# Tuning an antibody Fv against a four-helix bundle copper-binding protein

The target, a four-helix bundle copper-binding protein from Sphingobacterium: MAYDELVKRCIDLCQQCETACLTCADACLNEKDIDMLRDCIKTDLECAEICGVTARILALNGDFQKDIVRLCQQLCEACAEECEKHAGHGMEHCEACAKACRACAEACKKLVA

The starting antibody Fv: VH: EVQLVQSGAEVKKPGASVKVSCKASGYTSTIYDIYWVRQAPGQGLEWIGEIRTYNNSTNFNEKFKSRATLTVDTSTSTAYLELSSLRSEDTAVYYCARLPIYNYWGQGTLVTVSS VL: DIQMTQSPSSLSASVGDRVTITCKASQNINKYLAWFQQKPGKAPKGLIYSASKLQSGVPSRFSGSGSGTDFTLTISSLQPEDFATYYCQQGYNNIITFGQGTKVEIK

The two are predicted to dock like this:
């Protein structure tokens, strides 16, 4: 896949991941026992921030775009791992977030390969 | 295919340390959690702790916190459990795992502590 | 710490029997409960996560139920390969505790 095509895909998946992470954080805040979800909420918020910035830097063809994409990959993988723990414990709103984070992380990985 | 492959059996004297390795393969992600669990002969399962490869953050069963060290070498995808000040009651099979949703377990490492 | 108490500690059963194993948590753990099967000399194998969801490749004769403090593993029709030790495991608040195990033996 040409680099320009990889960039367009990464932007799209970062935007989807940003929205999925914010949606998941909100759903976690509505759970009765929030103490076990603190790490999930934190990683959701961190991942949303890096995904939003990454999409914007890529759209700008930023000079440091590959460095931020590498960081975005790491944060998306961390968020996915955390969300998957809670999806496995019956927190169904985390499953969609985990899938979005894994897809975004894979797109980031391909872009900087 | 995802696999967790552990180092071989060890025989140690009381007061020594042991370091068990757990090599992860088949993952597409560089970030995952590794859990350590042990089982003494004829006994049940006992959680030791976990380590997150993302930032090396650890979480321990209080029973082991003062004697256990968990590390990860990301260049080799290998997690390590080091247990110090060994006693005869530390004789057990030591497992690494990803729990509960992934259901991946290492084959186990027998550590025998005897004089 | 959250203690997990399994009942019974052992049982004898025949092929075809319905087997029920219970696990009680010392406090509310929501659905943060998993069930594992272990045969002698082998690593444990996951059966059920989230109290009631089957792991991939696990036969449908295995089922889990419960939430809060009281949980049940059921084997609807025991098969020869099901003679093993079964453990429940809680993961609430990132602390992991196993039940003491239930040994299922052939009668």
């Amino acid at each position: 896949m040409a680099y320009d095509e990889l960039v367009k895909r990464c932007i799209d998946l970062c935007q989807q991941c940003e929205t999925a992470c914010l949606t998941c954080a909100d759903a976690c805040l509505n759970e009765k026992d929030i103490d076990m979800l603190r790490d999930c909420i934190k990683t959701d918020l961190e991942c949303a921030e890096i995904c939003g910035v990454t999409a914007r830097i890529l759209a700008l063809n930023g000079d440091f775009q590959k460095d931020i994409v590498r960081l975005c990959q790491q944060l998306c993988e961390a968020c996915a791992e955390e969300c998957e723990k809670h999806a496995g414990h019956g927190m169904e709103h985390c499953e969609a977030c985990a899938k979005a984070c894994r897809a975004c992380a894979e797109a980031c990985k391909k872009l900087v390969a | 295919e995802v696999q967790l492959v552990q180092s071989g059996a060890e025989v140690k004297k009381p007061g020594a340390s042991v370091k068990v390795s757990c090599k992860a393969s088949g993952y597409t992600s560089t970030i995952y959690d590794i859990y350590w669990v042990r089982q003494a002969p004829g006994q049940g399962l006992e959680w030791i702790g976990e380590i997150r490869t993302y930032n090396n953050s650890t979480n321990f069963n209080e029973k082991f916190k003062s004697r256990a060290t968990l590390t990860v070498d990301t260049s080799t995808s290998t997690a390590y459990l080091e247990l110090s000040s060994l006693r005869s009651e530390d004789t057990a099979v030591y497992y690494c795992a990803r729990l509960p949703i992934y259901n991946y377990w290492g084959q186990g490492t027998l550590v025998t502590v005897s004089s | 710490d959250i203690q997990m108490t399994q009942s019974p500690s052992s049982l004898s059963a025949s092929v075809g029997d319905r087997v029920t194993i219970t696990c009680k948590a010392s406090q509310n753990i929501n659905k943060y409960l998993a069930w594992f099967q272990q045969k002698p000399g082998k690593a444990p194998k996951g059966l059920i996560y989230s109290a009631s969801k089957l792991q991939s490749g696990v036969p449908s004769r295995f089922s889990g139920s419960g939430s809060g403090t009281d949980f049940t593993l059921t084997i609807s029709s025991l098969q020869p390969e099901d003679f093993a030790t079964y453990y429940c495991q809680q993961g609430y608040n990132n602390i992991i505790t196993f039940g003491q195990g239930t040994k299922v033996e052939i009668k």

The site is mostly helical and rich in charge. The heavy chain (HC) faces target Glu77, Glu81, Glu82, Glu84 and Lys85, while the light chain (LC) meets target Asp33, Met36, His86 and His89. Antibody positions carry HC or LC, and numbered residues without a prefix belong to the target. Numbering is sequential along each chain. Every structure and binding effect described here is computed, not measured.

Each mutant is compared with the template, the best design so far.

## LC Tyr92Val

What happens when valine replaces this CDR-L3 tyrosine?

The result is a large predicted loss. The tyrosine hydrogen-bonds to Asp33 and rests against both Asp33 and Met36. The mutant cannot be placed reliably, but valine presumably lacks the reach and the hydroxyl for that role.

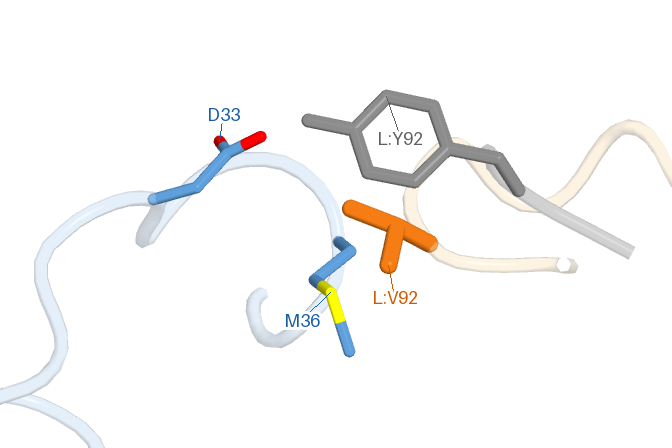
LC Tyr92Val, with the old side chain in gray, the new one in orange, and target Asp33 and Met36 in blue. Each close-up shows one of several predicted models, with close polar atoms joined by dashes; only those that persist from model to model count as bonds in the text.

## HC Pro100Leu

How does leucine fare in place of this CDR-H3 proline?

It is predicted to destabilize the complex severely. The proline has no lasting target contact, and the mutant's binding geometry is uncertain, so contacts do not explain the result.

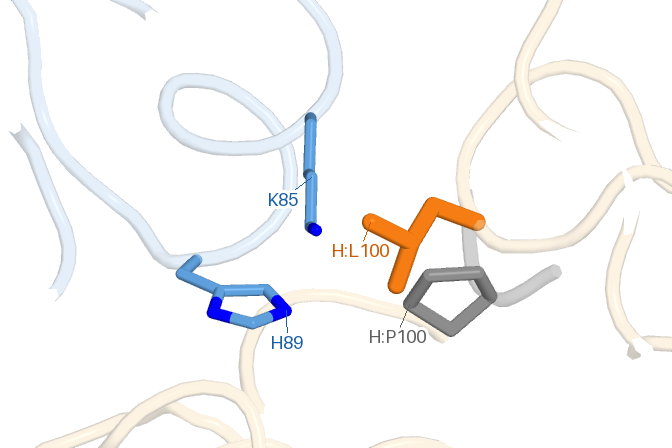
HC Pro100Leu with target Lys85 and His89.

## LC Ser50Tyr

What does a bulky aromatic do at this CDR-L2 position?

It brings a large predicted loss. The serine only grazes Gly88 and His89. Tyrosine may crowd that target loop, though there is no dependable model of the mutant to confirm it.

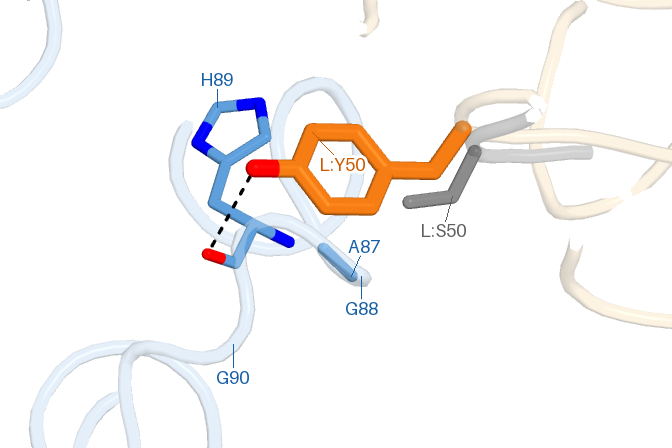
LC Ser50Tyr with target Ala87, Gly88, His89 and Gly90.

## LC Tyr92Leu

Can leucine stand in for the CDR-L3 tyrosine?

A steep loss is predicted, with no clear binding mode. Leucine could in principle lie against Met36, but it cannot supply the tyrosine's hydrogen bond to Asp33.

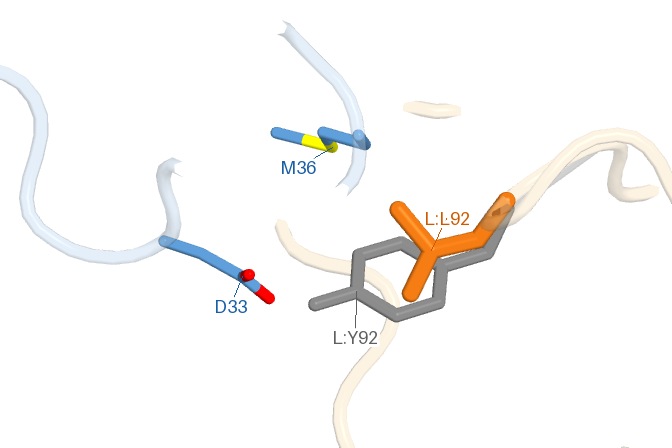
LC Tyr92Leu overlaid on the template's pose, with target Asp33 and Met36.

## HC Ser29His

Does histidine suit this CDR-H1 position?

The mutation is predicted to destabilize the complex greatly. The serine sits against Glu77, where a ring may be too bulky, although the mutant's placement is too uncertain to tell.

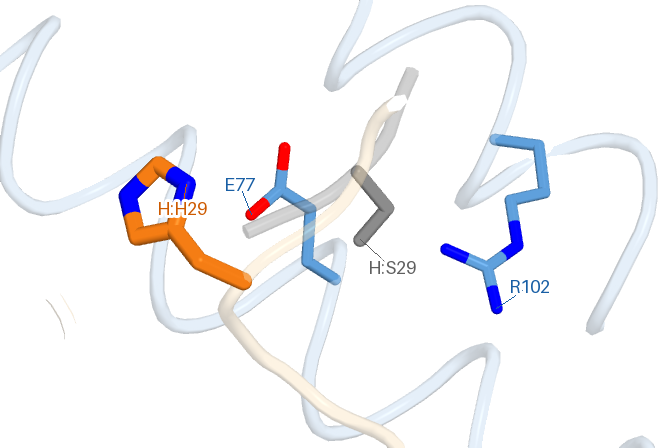
HC Ser29His overlaid on the template's pose, with target Glu77 and Arg102.

## LC Tyr92Trp

What about a larger aromatic at LC position 92?

Tryptophan gives a large predicted loss, and its contacts cannot be assigned with confidence. Aromatic character alone seems insufficient: tyrosine's size and hydroxyl placement probably matter for meeting Asp33 and Met36 together.

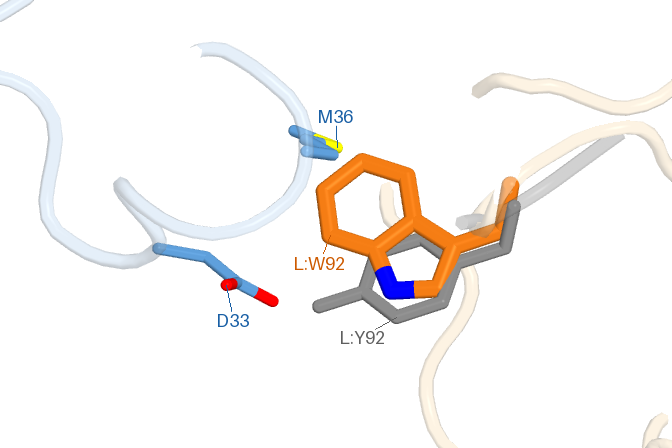
LC Tyr92Trp overlaid on the template's pose, with target Asp33 and Met36.

## LC Tyr92Asn

How does a small polar side chain do there?

It is predicted to destabilize the complex sharply, leaving no trustworthy bound arrangement. Asparagine can donate hydrogen bonds, but is probably too short to reach Asp33 as tyrosine does.

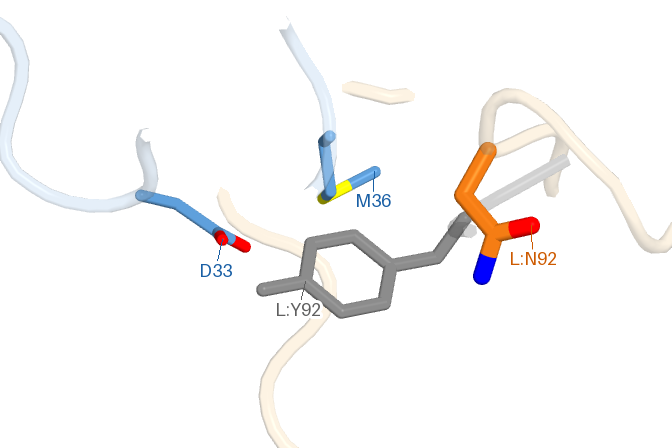
LC Tyr92Asn with target Asp33 and Met36.

## LC Asn94Tyr

What follows from adding a tyrosine farther along CDR-L3?

A predicted loss follows, so the starting design remains the template. The asparagine just brushes Asp39. With the mutant's position on the target unresolved, the contacts offer no explanation.

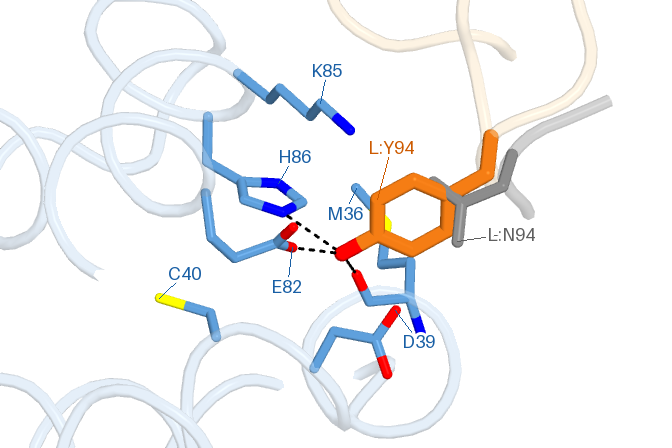
LC Asn94Tyr with target Met36, Asp39, Cys40, Glu82, Lys85 and His86.

## HC Arg52Lys

Does it matter which positive residue occupies this CDR-H2 position?

Lysine yields a predicted gain, and this mutant becomes the template. Arginine forms a salt bridge with Glu82, whereas lysine bridges both Glu82 and Asp39 and lies against Glu82. Either sits near the like-charged Lys85.

Elsewhere, HC Tyr54 gains packing with Thr43 and a hydrogen bond to Glu82, HC Thr28 gains a hydrogen bond to Lys109, and HC Asp33 loses packing with Glu81. The slimmer lysine may fit better between the acids and let its neighbors settle.

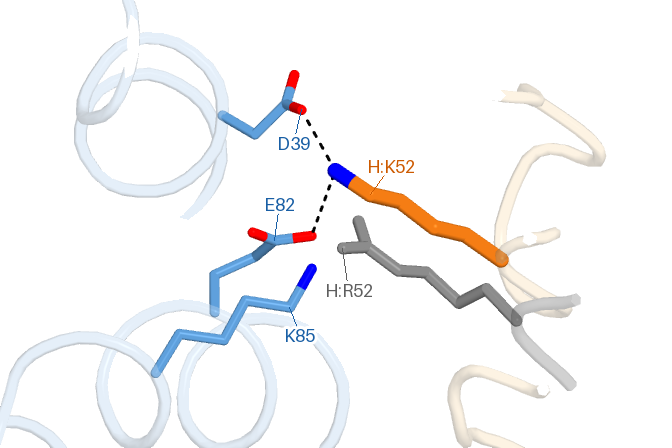
HC Arg52Lys with target Asp39, Glu82 and Lys85.

## LC Tyr92Asn alongside HC Lys52

How does asparagine at LC position 92 behave on this template?

It is predicted to destabilize the complex here too. The hydrogen bond and packing with Asp33 vanish, and only a glancing contact with Met36 survives. LC Ser50 picks up packing with His89, apparently too little to compensate.

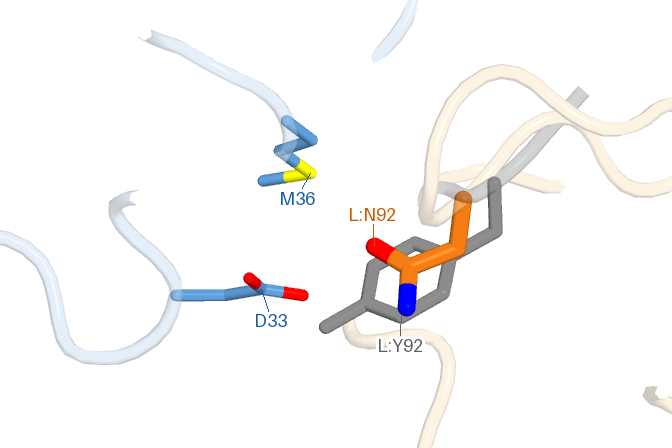
LC Tyr92Asn with target Asp33 and Met36.

## HC Pro100Asn

What does asparagine do in place of the CDR-H3 proline?

It is predicted to stabilize the complex and joins HC Lys52 in the template. Where proline makes no persistent contact, asparagine nestles against Lys85. Since leucine fares badly on the earlier template, the benefit probably reflects a compact polar group in charged surroundings more than the mere removal of proline.

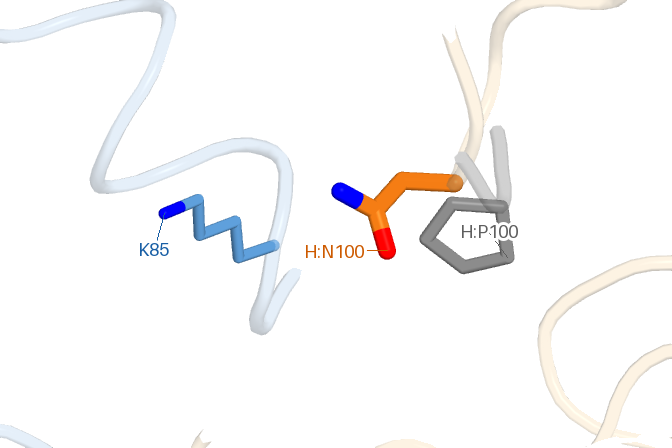
HC Pro100Asn with target Lys85.

## HC Arg98Met

What if this CDR-H3 arginine becomes a neutral methionine?

The outcome is a predicted loss. Arginine forms a salt bridge with Glu81, despite lying near the positive Arg102. Methionine holds no consistent contact, and HC Tyr102 also loses its packing with Glu84. The salt bridge seems to be worth more than any relief from repulsion.

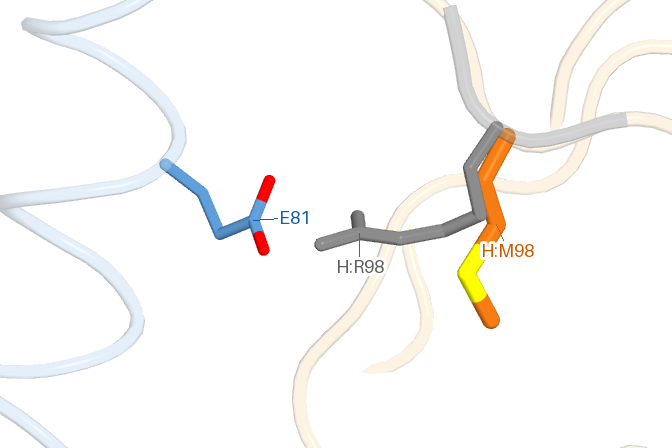
HC Arg98Met with target Glu81.

## LC Lys31Gln

How much does the charge at this CDR-L1 position count?

Predicted binding is essentially unchanged, and the template keeps lysine. Both residues make a backbone hydrogen bond with His89, which plausibly explains the tolerance. Lysine's packing against His89 goes, while LC Ser50 gains a hydrogen bond to that histidine.

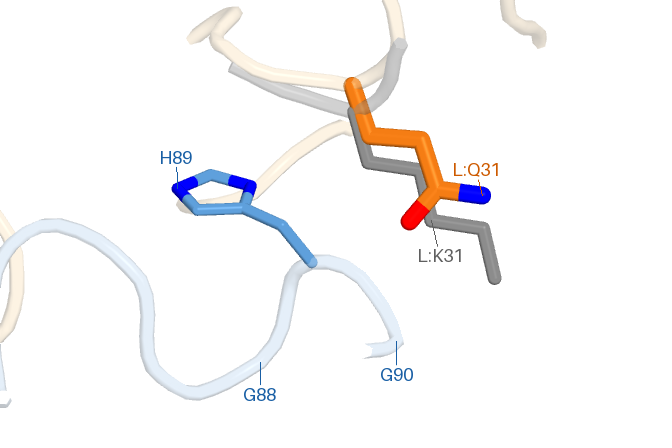
LC Lys31Gln with target Gly88, His89 and Gly90.

## LC Tyr32His

Can histidine take over from the neighboring tyrosine?

The swap is predicted to destabilize the complex. Tyrosine lies against Met36, His86 and His89 and hydrogen-bonds to His86. Histidine keeps Met36 and His89 and shifts the hydrogen bond to His89, leaving His86 behind. The longer reach to His86 appears valuable.

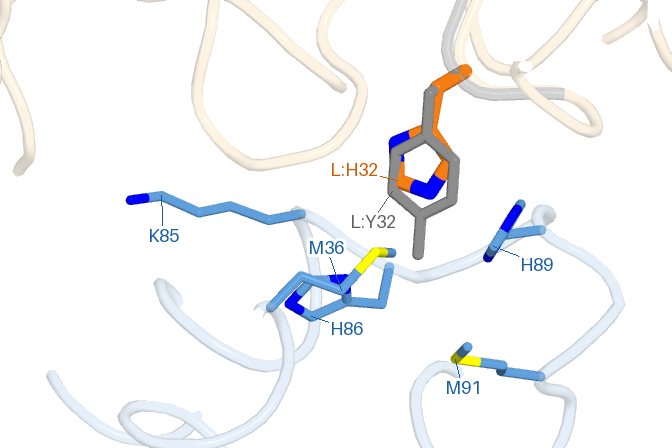
LC Tyr32His with target Met36, Lys85, His86, His89 and Met91.

## LC Lys53Arg

What comes of exchanging lysine for arginine in CDR-L2?

This is a predicted gain, and the mutation enters the template. Arginine preserves the salt bridge to Glu95 and adds packing against Gly88, while LC Tyr92 regains packing with Asp33. The broad guanidinium group may cover the small glycine while still serving the acid.

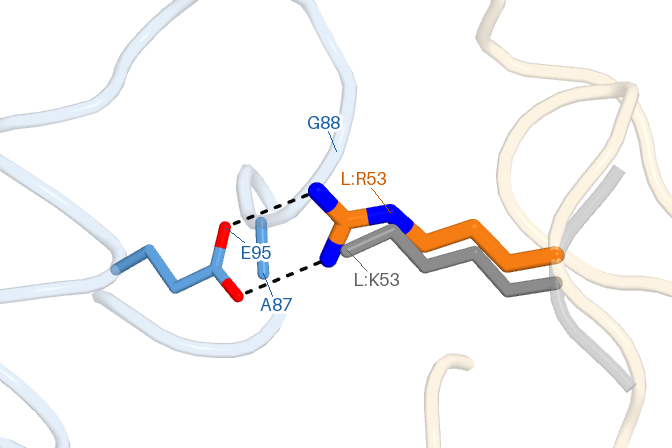
LC Lys53Arg with target Ala87, Gly88 and Glu95.

## HC Tyr102Glu

How is an acid received at this CDR-H3 position?

Glutamate produces a predicted loss. Tyrosine hydrogen-bonds to Glu84 and Arg102 and leans on Glu84. Glutamate maintains none of this, and LC Tyr92 loses its packing with Asp33. Repulsion from Glu84 may outweigh any attraction to Arg102.

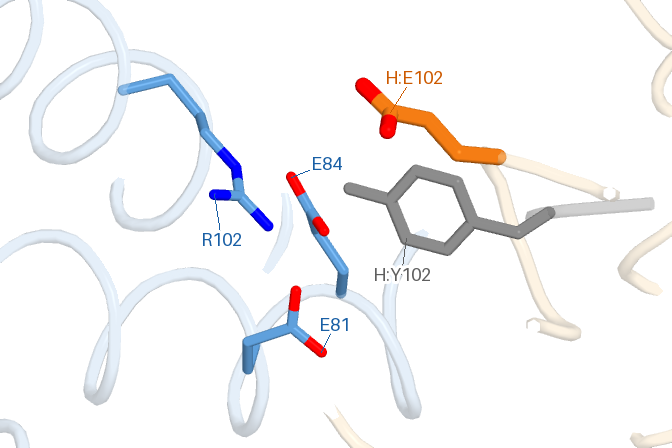
HC Tyr102Glu with target Glu81, Glu84 and Arg102.

## HC Asp33Glu

What does lengthening this CDR-H1 acid by one carbon do?

It is predicted to destabilize the complex. Its own salt bridge to Lys85 survives, but packing with Lys85 and the backbone hydrogen bond to Glu81 disappear. HC Glu50 also loses its salt bridge to Lys85, and HC Ile31 comes away from Glu77 and Ala78.

New contacts from HC Tyr32 to Ala78, Glu81 and Glu82 apparently do not make up the difference. The extra length seems to displace a closely fitted loop.

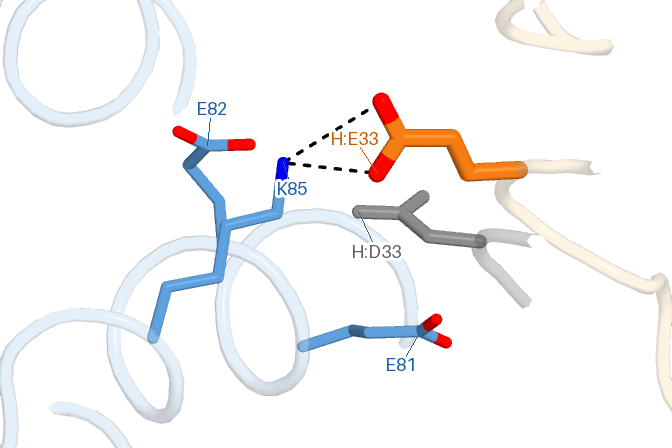
HC Asp33Glu with target Glu81, Glu82 and Lys85.

## HC Ile31Asn

What happens when this CDR-H1 isoleucine turns polar?

Neither a clear gain nor a clear loss is predicted, so isoleucine stays. It rests on Glu77 and Ala78. Asparagine gives up Ala78 but keeps Glu77 and adds a hydrogen bond to it, while LC Tyr92 loses packing with Asp33. These changes may roughly cancel.

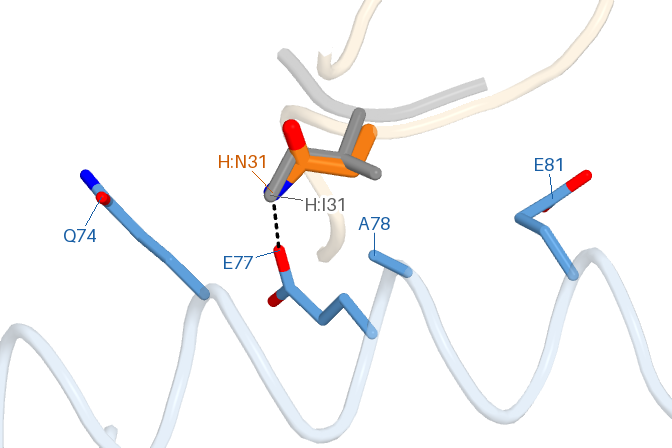
HC Ile31Asn with target Gln74, Glu77, Ala78 and Glu81.

## HC Arg52Lys + HC Pro100Asn + LC Lys53Arg

The best design carries these three mutations. It shows a large predicted gain over the start, with moderate confidence in its modelled interface.

Its sequence: VH: EVQLVQSGAEVKKPGASVKVSCKASGYTSTIYDIYWVRQAPGQGLEWIGEIKTYNNSTNFNEKFKSRATLTVDTSTSTAYLELSSLRSEDTAVYYCARLNIYNYWGQGTLVTVSS VL: DIQMTQSPSSLSASVGDRVTITCKASQNINKYLAWFQQKPGKAPKGLIYSASRLQSGVPSRFSGSGSGTDFTLTISSLQPEDFATYYCQQGYNNIITFGQGTKVEIK

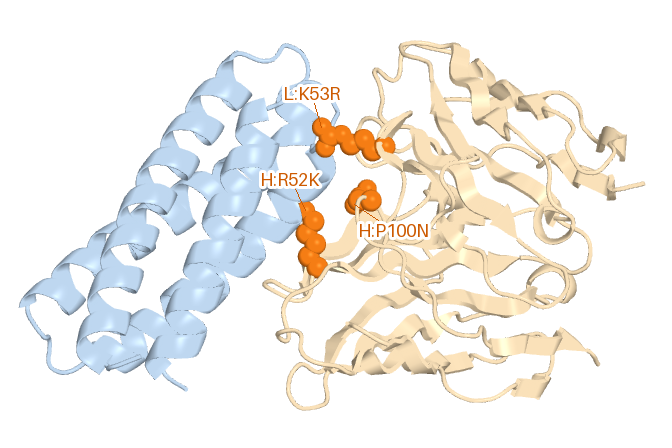
The whole final complex, with the target in pale blue, the antibody in pale orange, and HC Arg52Lys + HC Pro100Asn + LC Lys53Arg as orange spheres.

## What does this target want from a binder?

The predictions favor complementary charges of a particular shape: HC Lys52 between Asp39 and Glu82, HC Arg98 at Glu81, and LC Arg53 across Gly88 and Glu95. Around Lys85 they favor the short acid HC Asp33, accompanied by HC Glu50 and the compact, polar HC Asn100.

They also favor tyrosines that both pack and hydrogen-bond: LC Tyr92 at Asp33 and Met36, LC Tyr32 at His86, and HC Tyr102 at Glu84 and Arg102. Position 31 is more forgiving on both chains, accepting glutamine on LC and asparagine on HC.

The predictions argue against replacing those tyrosines, neutralizing HC Arg98, lengthening HC Asp33, putting leucine at HC position 100, or introducing rings at HC Ser29, LC Ser50 or LC Asn94.